# A nanobody against a DUF488 family protein

The target was a DUF488 family protein from Alcaligenaceae, possibly a single domain of it. The site was a largely helical surface that mixes nonpolar and polar side chains.

Target sequence: MVGRVFLDRIQNAIHHPAVDHPRVLTDRLWPRGLRKEALGDIQWYKEASPSTELRKVFHAGELDVPAFQIAYTKQLLSEASCLDPLLTLLNNGDITLLTATKDASTSYLSVLKAVLLDRATHRHNVKAP

Starting nanobody (VHH) sequence: QVQLVESGGGLVQAGDSLRLSCAASGRTSSSDVMAWFRQAPGKEREFVAAIIIIIGSTYYADSVRGRFTISKDNAKNTVNLRMNSLKSEDTAIYYCAAARLLRVLTPGSASAYDYWGQGTQVTVSS

Predicted complex (target, then binder):
Amino acid sequence: MVGRVFLDRIQNAIHHPAVDHPRVLTDRLWPRGLRKEALGDIQWYKEASPSTELRKVFHAGELDVPAFQIAYTKQLLSEASCLDPLLTLLNNGDITLLTATKDASTSYLSVLKAVLLDRATHRHNVKAP
Amino acid sequence: QVQLVESGGGLVQAGDSLRLSCAASGRTSSSDVMAWFRQAPGKEREFVAAIIIIIGSTYYADSVRGRFTISKDNAKNTVNLRMNSLKSEDTAIYYCAAARLLRVLTPGSASAYDYWGQGTQVTVSS
């Protein structure tokens, strides 16, 4: 059965021992000040994160949060194969997605979580006439 | 082919609340955008609210922000519009509309929506 998706900060996760499910850092850029040895069994998978172009436009103030969310959702829908490694993990149980962003639950991870869960549990694409 | 059916319209007093529902059937998708528009007599159809189904994000016209709430009920495949603090200016036929997200540039543009319901009348007397 499809697992649950938890969201957290990488800074919190590196101070906790390994859990009984995968933990995946999904940021495109390596977090400042983090050593690779600190990951332990945390995996790094950046292919599903917001694109470089989208990040640049958002940080330049050219997109507000709603427009960013629409654009990122469109990215995930059009590049669906980028989700496959995360979907494989999610189909085998719970997963935790990690970001260096201060508030993981209000970051891009909330969009990624919603799309992952939709893809993993969605029935309409399989049964559409 | 998506069919949209609105319900919940009626005659109410200024200051009252009312809840509209839009039932969607046919080839629906979590990648749809659902919206409410309204048209008062002698006026152009105007945007009221939208929701992006897959992520739950909502958008509102300035004239209704803080008074109206759009929400989805995935179990019933419905989208609701709760309207609080109604004013006589809210009197209109309210239409449910649907579009595919990939075709939407702005949720407030009526031309983005391919499917429309028949409308339900809301009349606010005072």
């Amino acid at each position: 059965m499809v697992g649950r998706v938890f969201l957290d900060r990488i800074q919190n996760a590196i101070h906790h021992p390994a859990v009984d499910h995968p933990r995946v850092l999904t940021d495109r850029l390596w977090p400042r000040g983090l050593r690779k040895e600190a990951l332990g069994d945390i995996q790094w998978y950046k292919e599903a994160s917001p694109s470089t172009e989208l990040r640049k436009v958002f940080h330049a103030g050219e997109l507000d949060v709603p427009a960013f969310q629409i654009a990122y959702t469109k990215q995930l829908l059009s590049e669906a194969s980028c989700l496959d490694p995360l979907l494989t993990l999610l189909n085998n149980g719970d997963i935790t997605l990690l970001t260096a962003t201060k508030d993981a639950s209000t970051s891009y991870l909330s969009v990624l979580k919603a799309v992952l869960l939709d893809r993993a549990t969605h029935r309409h694409n399989v049964k559409a006439p | 082919q998506v069919q949209l059916v609105e319900s919940g319209g009626g005659l109410v007093q200024a200051g009252d609340s009312l809840r509209l529902s839009c039932a969607a059937s046919g080839r629906t998708s979590s990648s749809d955008v659902m919206a409410w528009f309204r048209q008062a007599p002698g006026k152009e159809r105007e945007f009221v609210a939208a929701i992006i189904i897959i992520i739950g994000s909502t958008y509102y016209a300035d004239s209704v922000r803080g008074r109206f709430t759009i929400s989805k009920d995935n179990a019933k495949n419905t989208v609701n519009l709760r309207m609080n603090s109604l004013k006589s200016e809210d009197t209109a036929i309210y239409y449910c509309a649907a579009a595919r997200l990939l075709r939407v540039l702005t949720p407030g543009s009526a031309s983005a929506y391919d499917y429309w319901g028949q409308g339900t009348q809301v009349t606010v007397s005072s």

Numbering runs sequentially along each chain, not by an antibody scheme. The target's site comprised loop residue D64 and two helical stretches, one with P66, A67, Q69, I70, T73, K74, L77 and S78, the other with V111, A114, V115 and D118. All structures here are models, and every binding outcome is a prediction drawn from them, not a measurement. Each mutant was made from, and compared with, the incumbent, the best design up to that point. Mutations always refer to the nanobody.

## CDR2 and its surroundings

The first mutant, S57G, removed a CDR2 serine that hydrogen-bonded to target Q69. It was predicted to be tolerated, and the incumbent stayed. Glycine made no lasting contact, so this exposed bond probably contributed little.

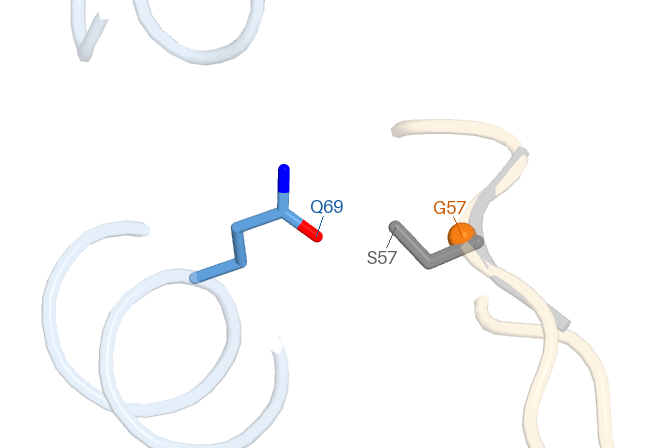
S57G beside target Q69, with the old side chain in gray, the new one in orange and target residues in blue. Here and below, any dashes link polar atoms that lie close in one sampled model; the description keeps to bonds found in a majority of the models.

I52V shortened a CDR2 side chain that rested against target I70. Predicted affinity was essentially unchanged, and the mutation was not kept. Valine only grazed I70, suggesting that close packing here was not essential.

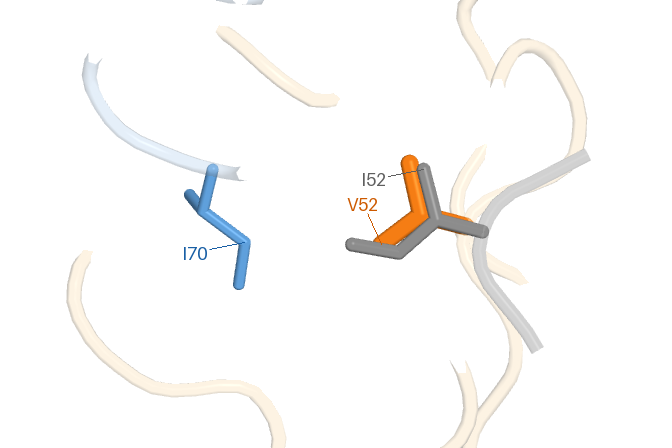
I52V next to target I70.

D32T+S57I+A99G combined the serine bonded to Q69 with positions in CDR1 and CDR3 that had no stable contact. The mutant was predicted to bind worse. I57 lay against Q69 without the hydrogen bond, while T32 and G99 stayed off the target. Since glycine had also given up that bond, isoleucine's bulk or changed loop conformations seemed likelier causes, though they could not be separated.

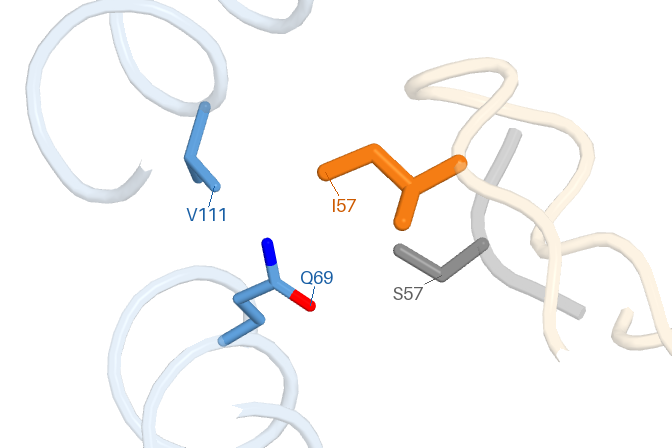
S57I with target Q69 and V111.

## The flanks in CDR1 and CDR3

R27S replaced a CDR1 arginine that lay against P129, the target's C-terminal residue. The predicted effect was neutral, so arginine remained. S27 made no persistent contact, and the bond from nanobody S30 to target D118 also disappeared. CDR1 apparently supplied little of the interface.

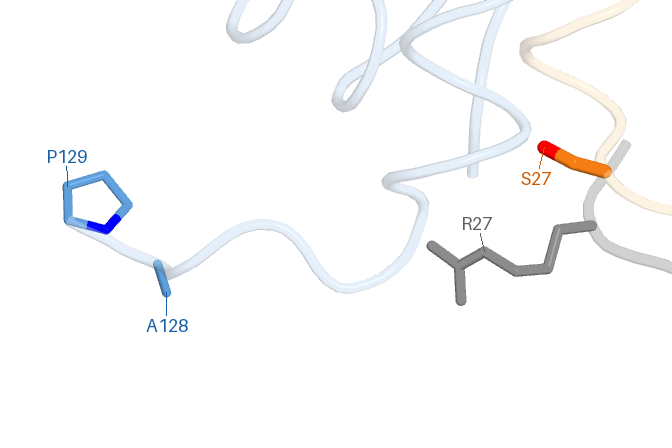
R27S near target A128 and P129.

T106H altered a CDR3 threonine that had no steady partner. It was predicted to be advantageous and became the incumbent. Histidine hydrogen-bonded to target D64, and neighboring P107 now met target P66. The S30 bond to D118 was lost, as was the packing of nanobody I54 on V115 and L102 on K74. A longer side chain able to donate a hydrogen bond suits a carboxylate, and this new anchor plausibly outweighed those losses.

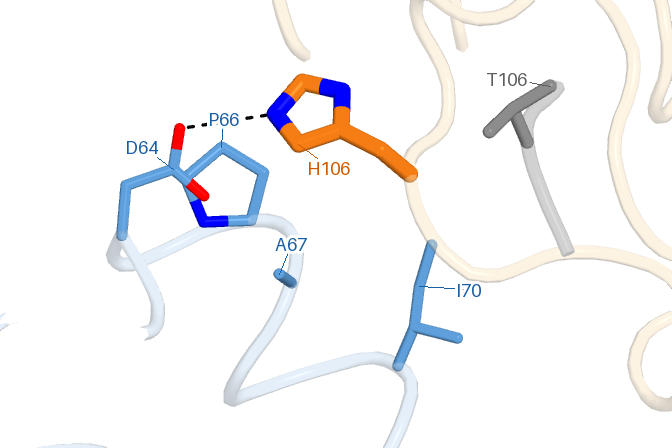
T106H among target D64, P66, A67 and I70.

## The nonpolar face from P66 to V115

In R27Y+I55W+L101D, the arginine was by now off the target, CDR2's I55 sat against target V111 and A114, and CDR3's L101 lay on T73 and K74. The result was a large predicted loss. No reliable binding mode emerged, so new contacts could not be read. Tryptophan may have been too large, or aspartate too costly to bury, but no single mutation could be blamed.

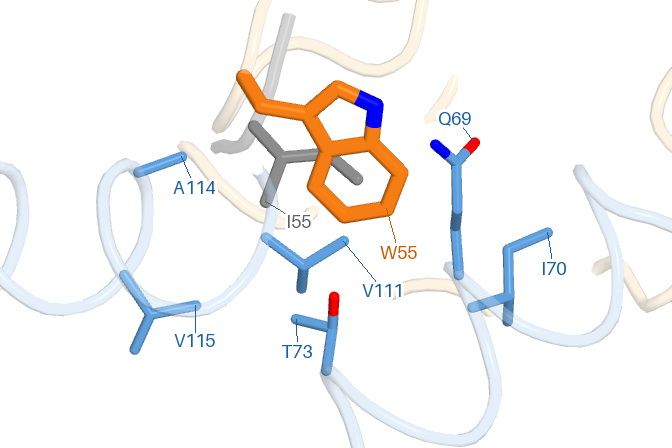
I55W with target Q69, I70, T73, V111, A114 and V115.

I52T returned to the isoleucine against target I70. Predicted affinity was lower. Threonine only brushed I70, and nanobody Y59 came into contact with that residue. Valine, similar in shape, had loosened the same contact without penalty in the earlier background, so the likely problem was a hydroxyl in nonpolar surroundings.

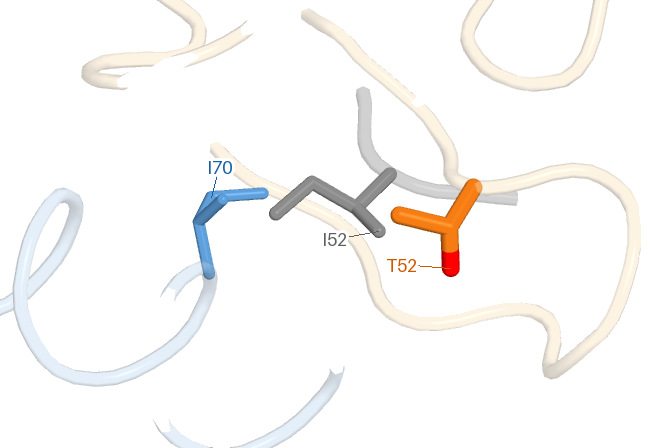
I52T beside target I70.

I55K changed only the isoleucine lying on target V111 and A114. This mutant was predicted to bind far worse, and it could not be placed on the target with confidence. A charged amine is poorly compensated among valine and alanine side chains, which suggests that this patch needed a hydrophobic partner.

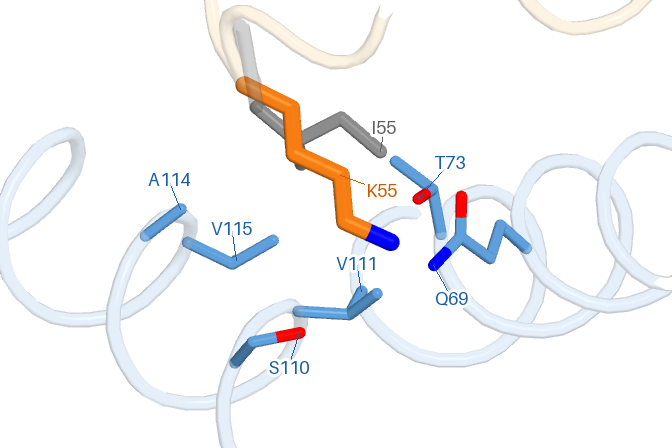
I55K laid onto the incumbent's pose, with target Q69, T73, S110, V111, A114 and V115.

L102Y+P107N involved a CDR3 leucine that just reached target K74 and a proline seated on P66 and I70. The pair was predicted to be severely damaging, and the model settled on no dependable pose. Proline both offers a nonpolar ring and restrains the backbone, and asparagine does neither, although the tyrosine may have shared the responsibility.

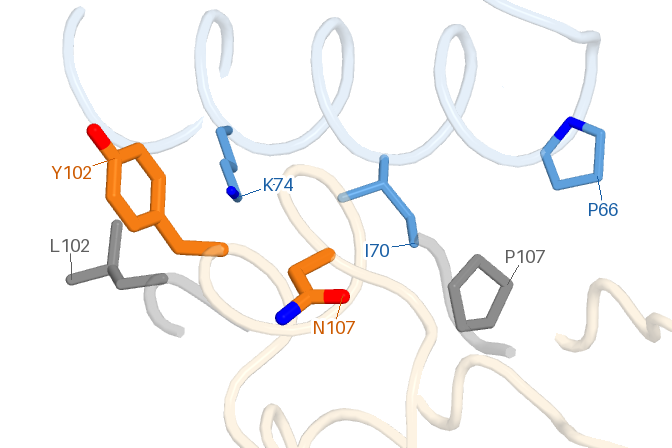
L102Y+P107N laid onto the incumbent's pose, with target P66, I70 and K74.

I55S+L101N put smaller or more polar residues in place of the isoleucine on target V111 and A114 and the leucine on T73 and K74. Predicted affinity fell sharply. With the pose uncertain, no new contacts could be assigned. Loss of hydrophobic burial was a reasonable explanation, consistent with I55K, but the share of each position was unknown.

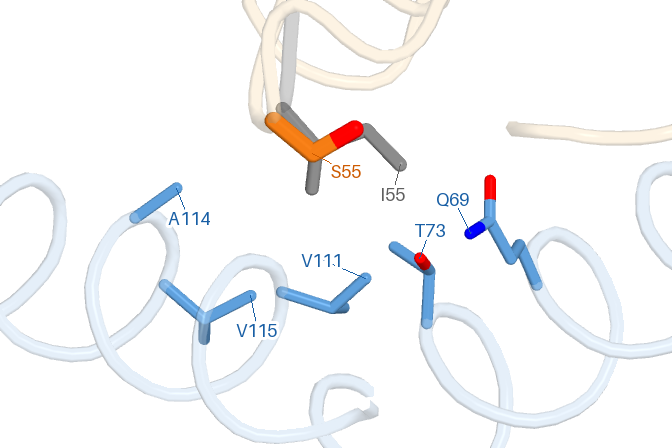
I55S with target Q69, T73, V111, A114 and V115.

I54L+S57T+L101Y changed the CDR2 isoleucine against target D118, the serine bonded to Q69, and the leucine on T73 and K74. This brought another large predicted loss, again without a trustworthy pose. The first two mutations were chemically conservative, so suspicion fell on fitting a phenol ring against T73, though that was not tested alone.

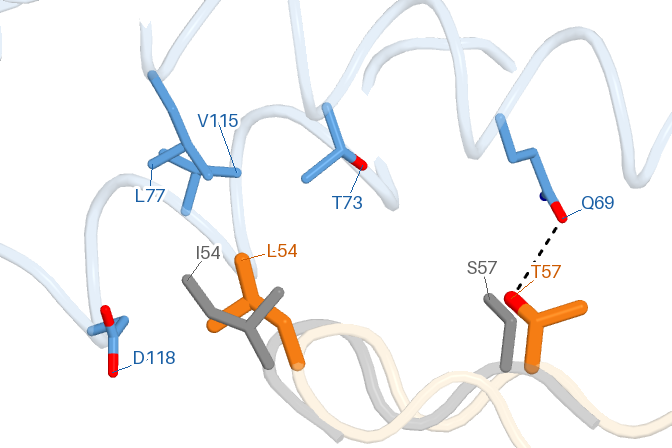
I54L and S57T with target Q69, T73, L77, V115 and D118.

## CDR3 along the K74 helix

S57I+V104L+P107N altered the serine bonded to target Q69, the proline on P66 and I70, and a CDR3 valine that touched I70 and hydrogen-bonded through its backbone to K74. The mutant was predicted to bind worse. The nanobody shifted: I57 leaned on Q69, L104 kept the backbone bond but left I70, N107 barely reached I70, and H106 lost its bond to D64. New packing by I54 on V115, Y59 on I70 and L102 on K74 did not compensate. Loosening CDR3's hold around I70 probably mattered, and P107N had now featured in two predicted losses, though never alone.

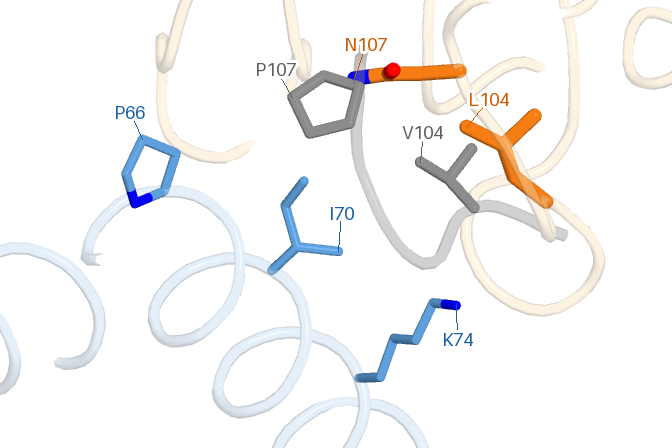
V104L and P107N with target P66, I70 and K74.

L105K replaced a CDR3 leucine that only skimmed target A67, I70 and K74. It gave a predicted gain and was carried forward. Lysine skimmed the same residues, H106 picked up contact with P66, and the S57 bond to Q69 lapsed. These contacts did not clearly explain the result; a largely exposed position may simply suit a charged residue.

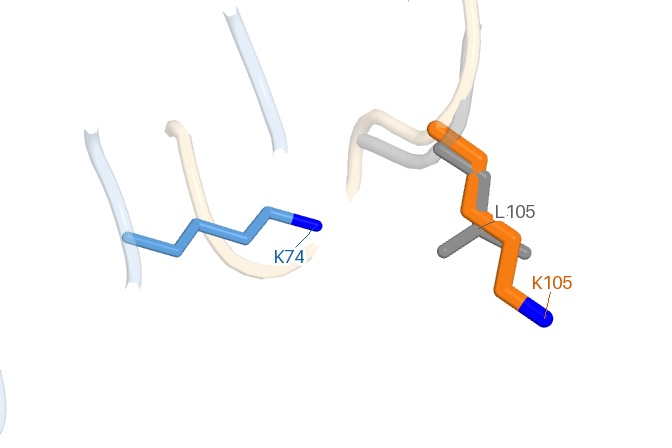
L105K near target K74.

L101I+L102F+G108N changed three CDR3 residues: the leucine on target T73 and K74, the leucine at the edge of K74, and a glycine with no stable contact. Predicted affinity was higher, and this mutant became the incumbent. I101 stayed on T73, F102 lay across K74 and L77, and N108 remained off the target. S57 regained its bond to Q69, while nanobody I54 gave up a contact with L77. Phenylalanine plausibly helped by covering L77 and the aliphatic stem of K74, but its effect was not isolated. The earlier predicted loss with tyrosine here could have reflected its hydroxyl or the accompanying P107N.

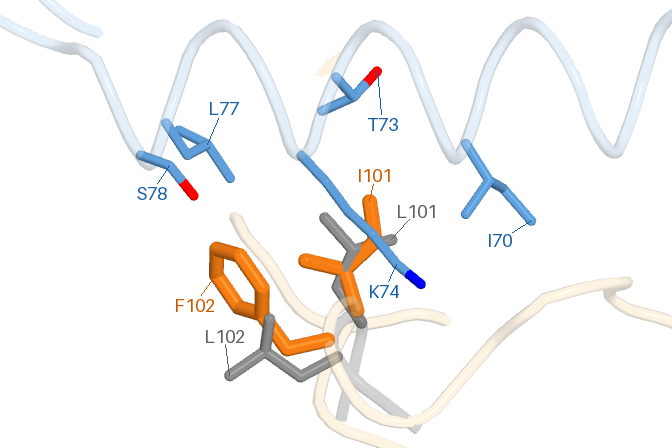
L101I and L102F with target I70, T73, K74, L77 and S78.

## The two ends of the CDR2 contact

I54L+Y59P changed the isoleucine against target V115 and D118, and a tyrosine that rested on P66 and hydrogen-bonded to Q69. The combination was predicted to be advantageous and was kept. L54 reached L77 while retaining V115 and D118, P59 stayed on P66 without the bond to Q69, and H106 lost its contact with P66. Leucine's different branching may have bridged the two helices better, though proline could equally have contributed. I54L was evidently acceptable here, so its earlier predicted loss more likely came from its companions or that background.

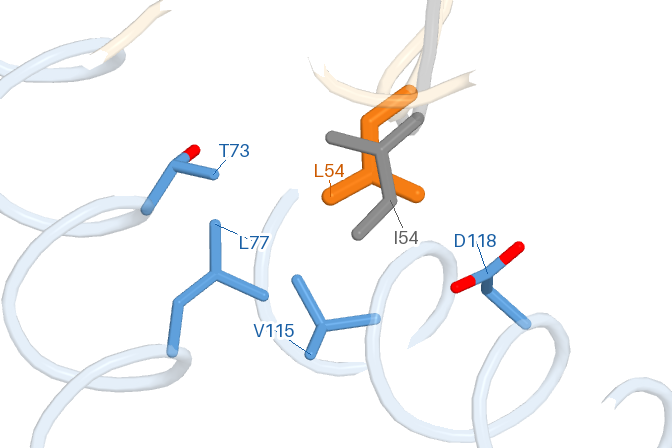
I54L with target T73, L77, V115 and D118.

## The assembled interface

This mutant was the best design overall, carrying I54L+Y59P+L101I+L102F+L105K+T106H+G108N. It was predicted to bind far better than the starting nanobody, with a confidently modeled interface.

Final sequence: QVQLVESGGGLVQAGDSLRLSCAASGRTSSSDVMAWFRQAPGKEREFVAAIIILIGSTPYADSVRGRFTISKDNAKNTVNLRMNSLKSEDTAIYYCAAARIFRVKHPNSASAYDYWGQGTQVTVSS

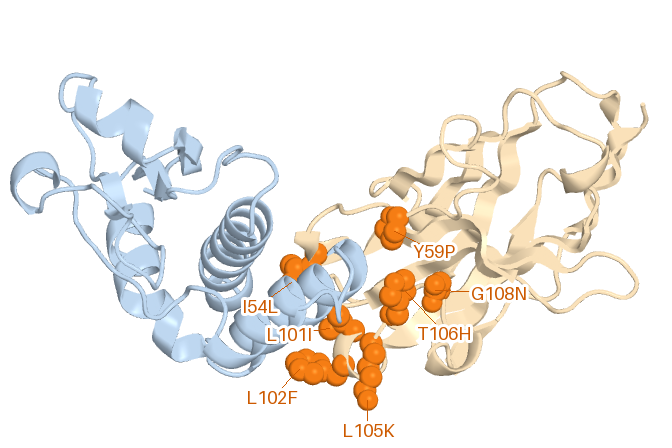
The whole final complex, with the target in pale blue, the nanobody in pale orange and side chains that differ from the start as orange spheres.

The predictions favored a mostly nonpolar surface built from CDR2 and CDR3, with little need for CDR1. In CDR2, that meant isoleucine at 55 against target Q69, V111 and A114, and isoleucine or valine at 52 beside I70. Leucine at 54, spanning L77, V115 and D118, and proline at 59, on P66, were favored as a pair.

In CDR3, they favored an aliphatic residue at 101 on T73 together with phenylalanine at 102 over K74 and L77, and the retention of V104 and P107 around I70. The polar anchors were H106 to D64 and the backbone of V104 to K74. Lysine was preferred to leucine at the peripheral position 105, and the S57 bond to Q69 appeared dispensable.

The clearest things to avoid, each predicted to be damaging alone, were lysine at 55 and threonine at 52. Tryptophan or serine at 55, polar or aromatic residues at 101, branched residues at 57 and asparagine at 107 also appeared only in predicted losses, but always alongside other mutations, so the case against each was less certain.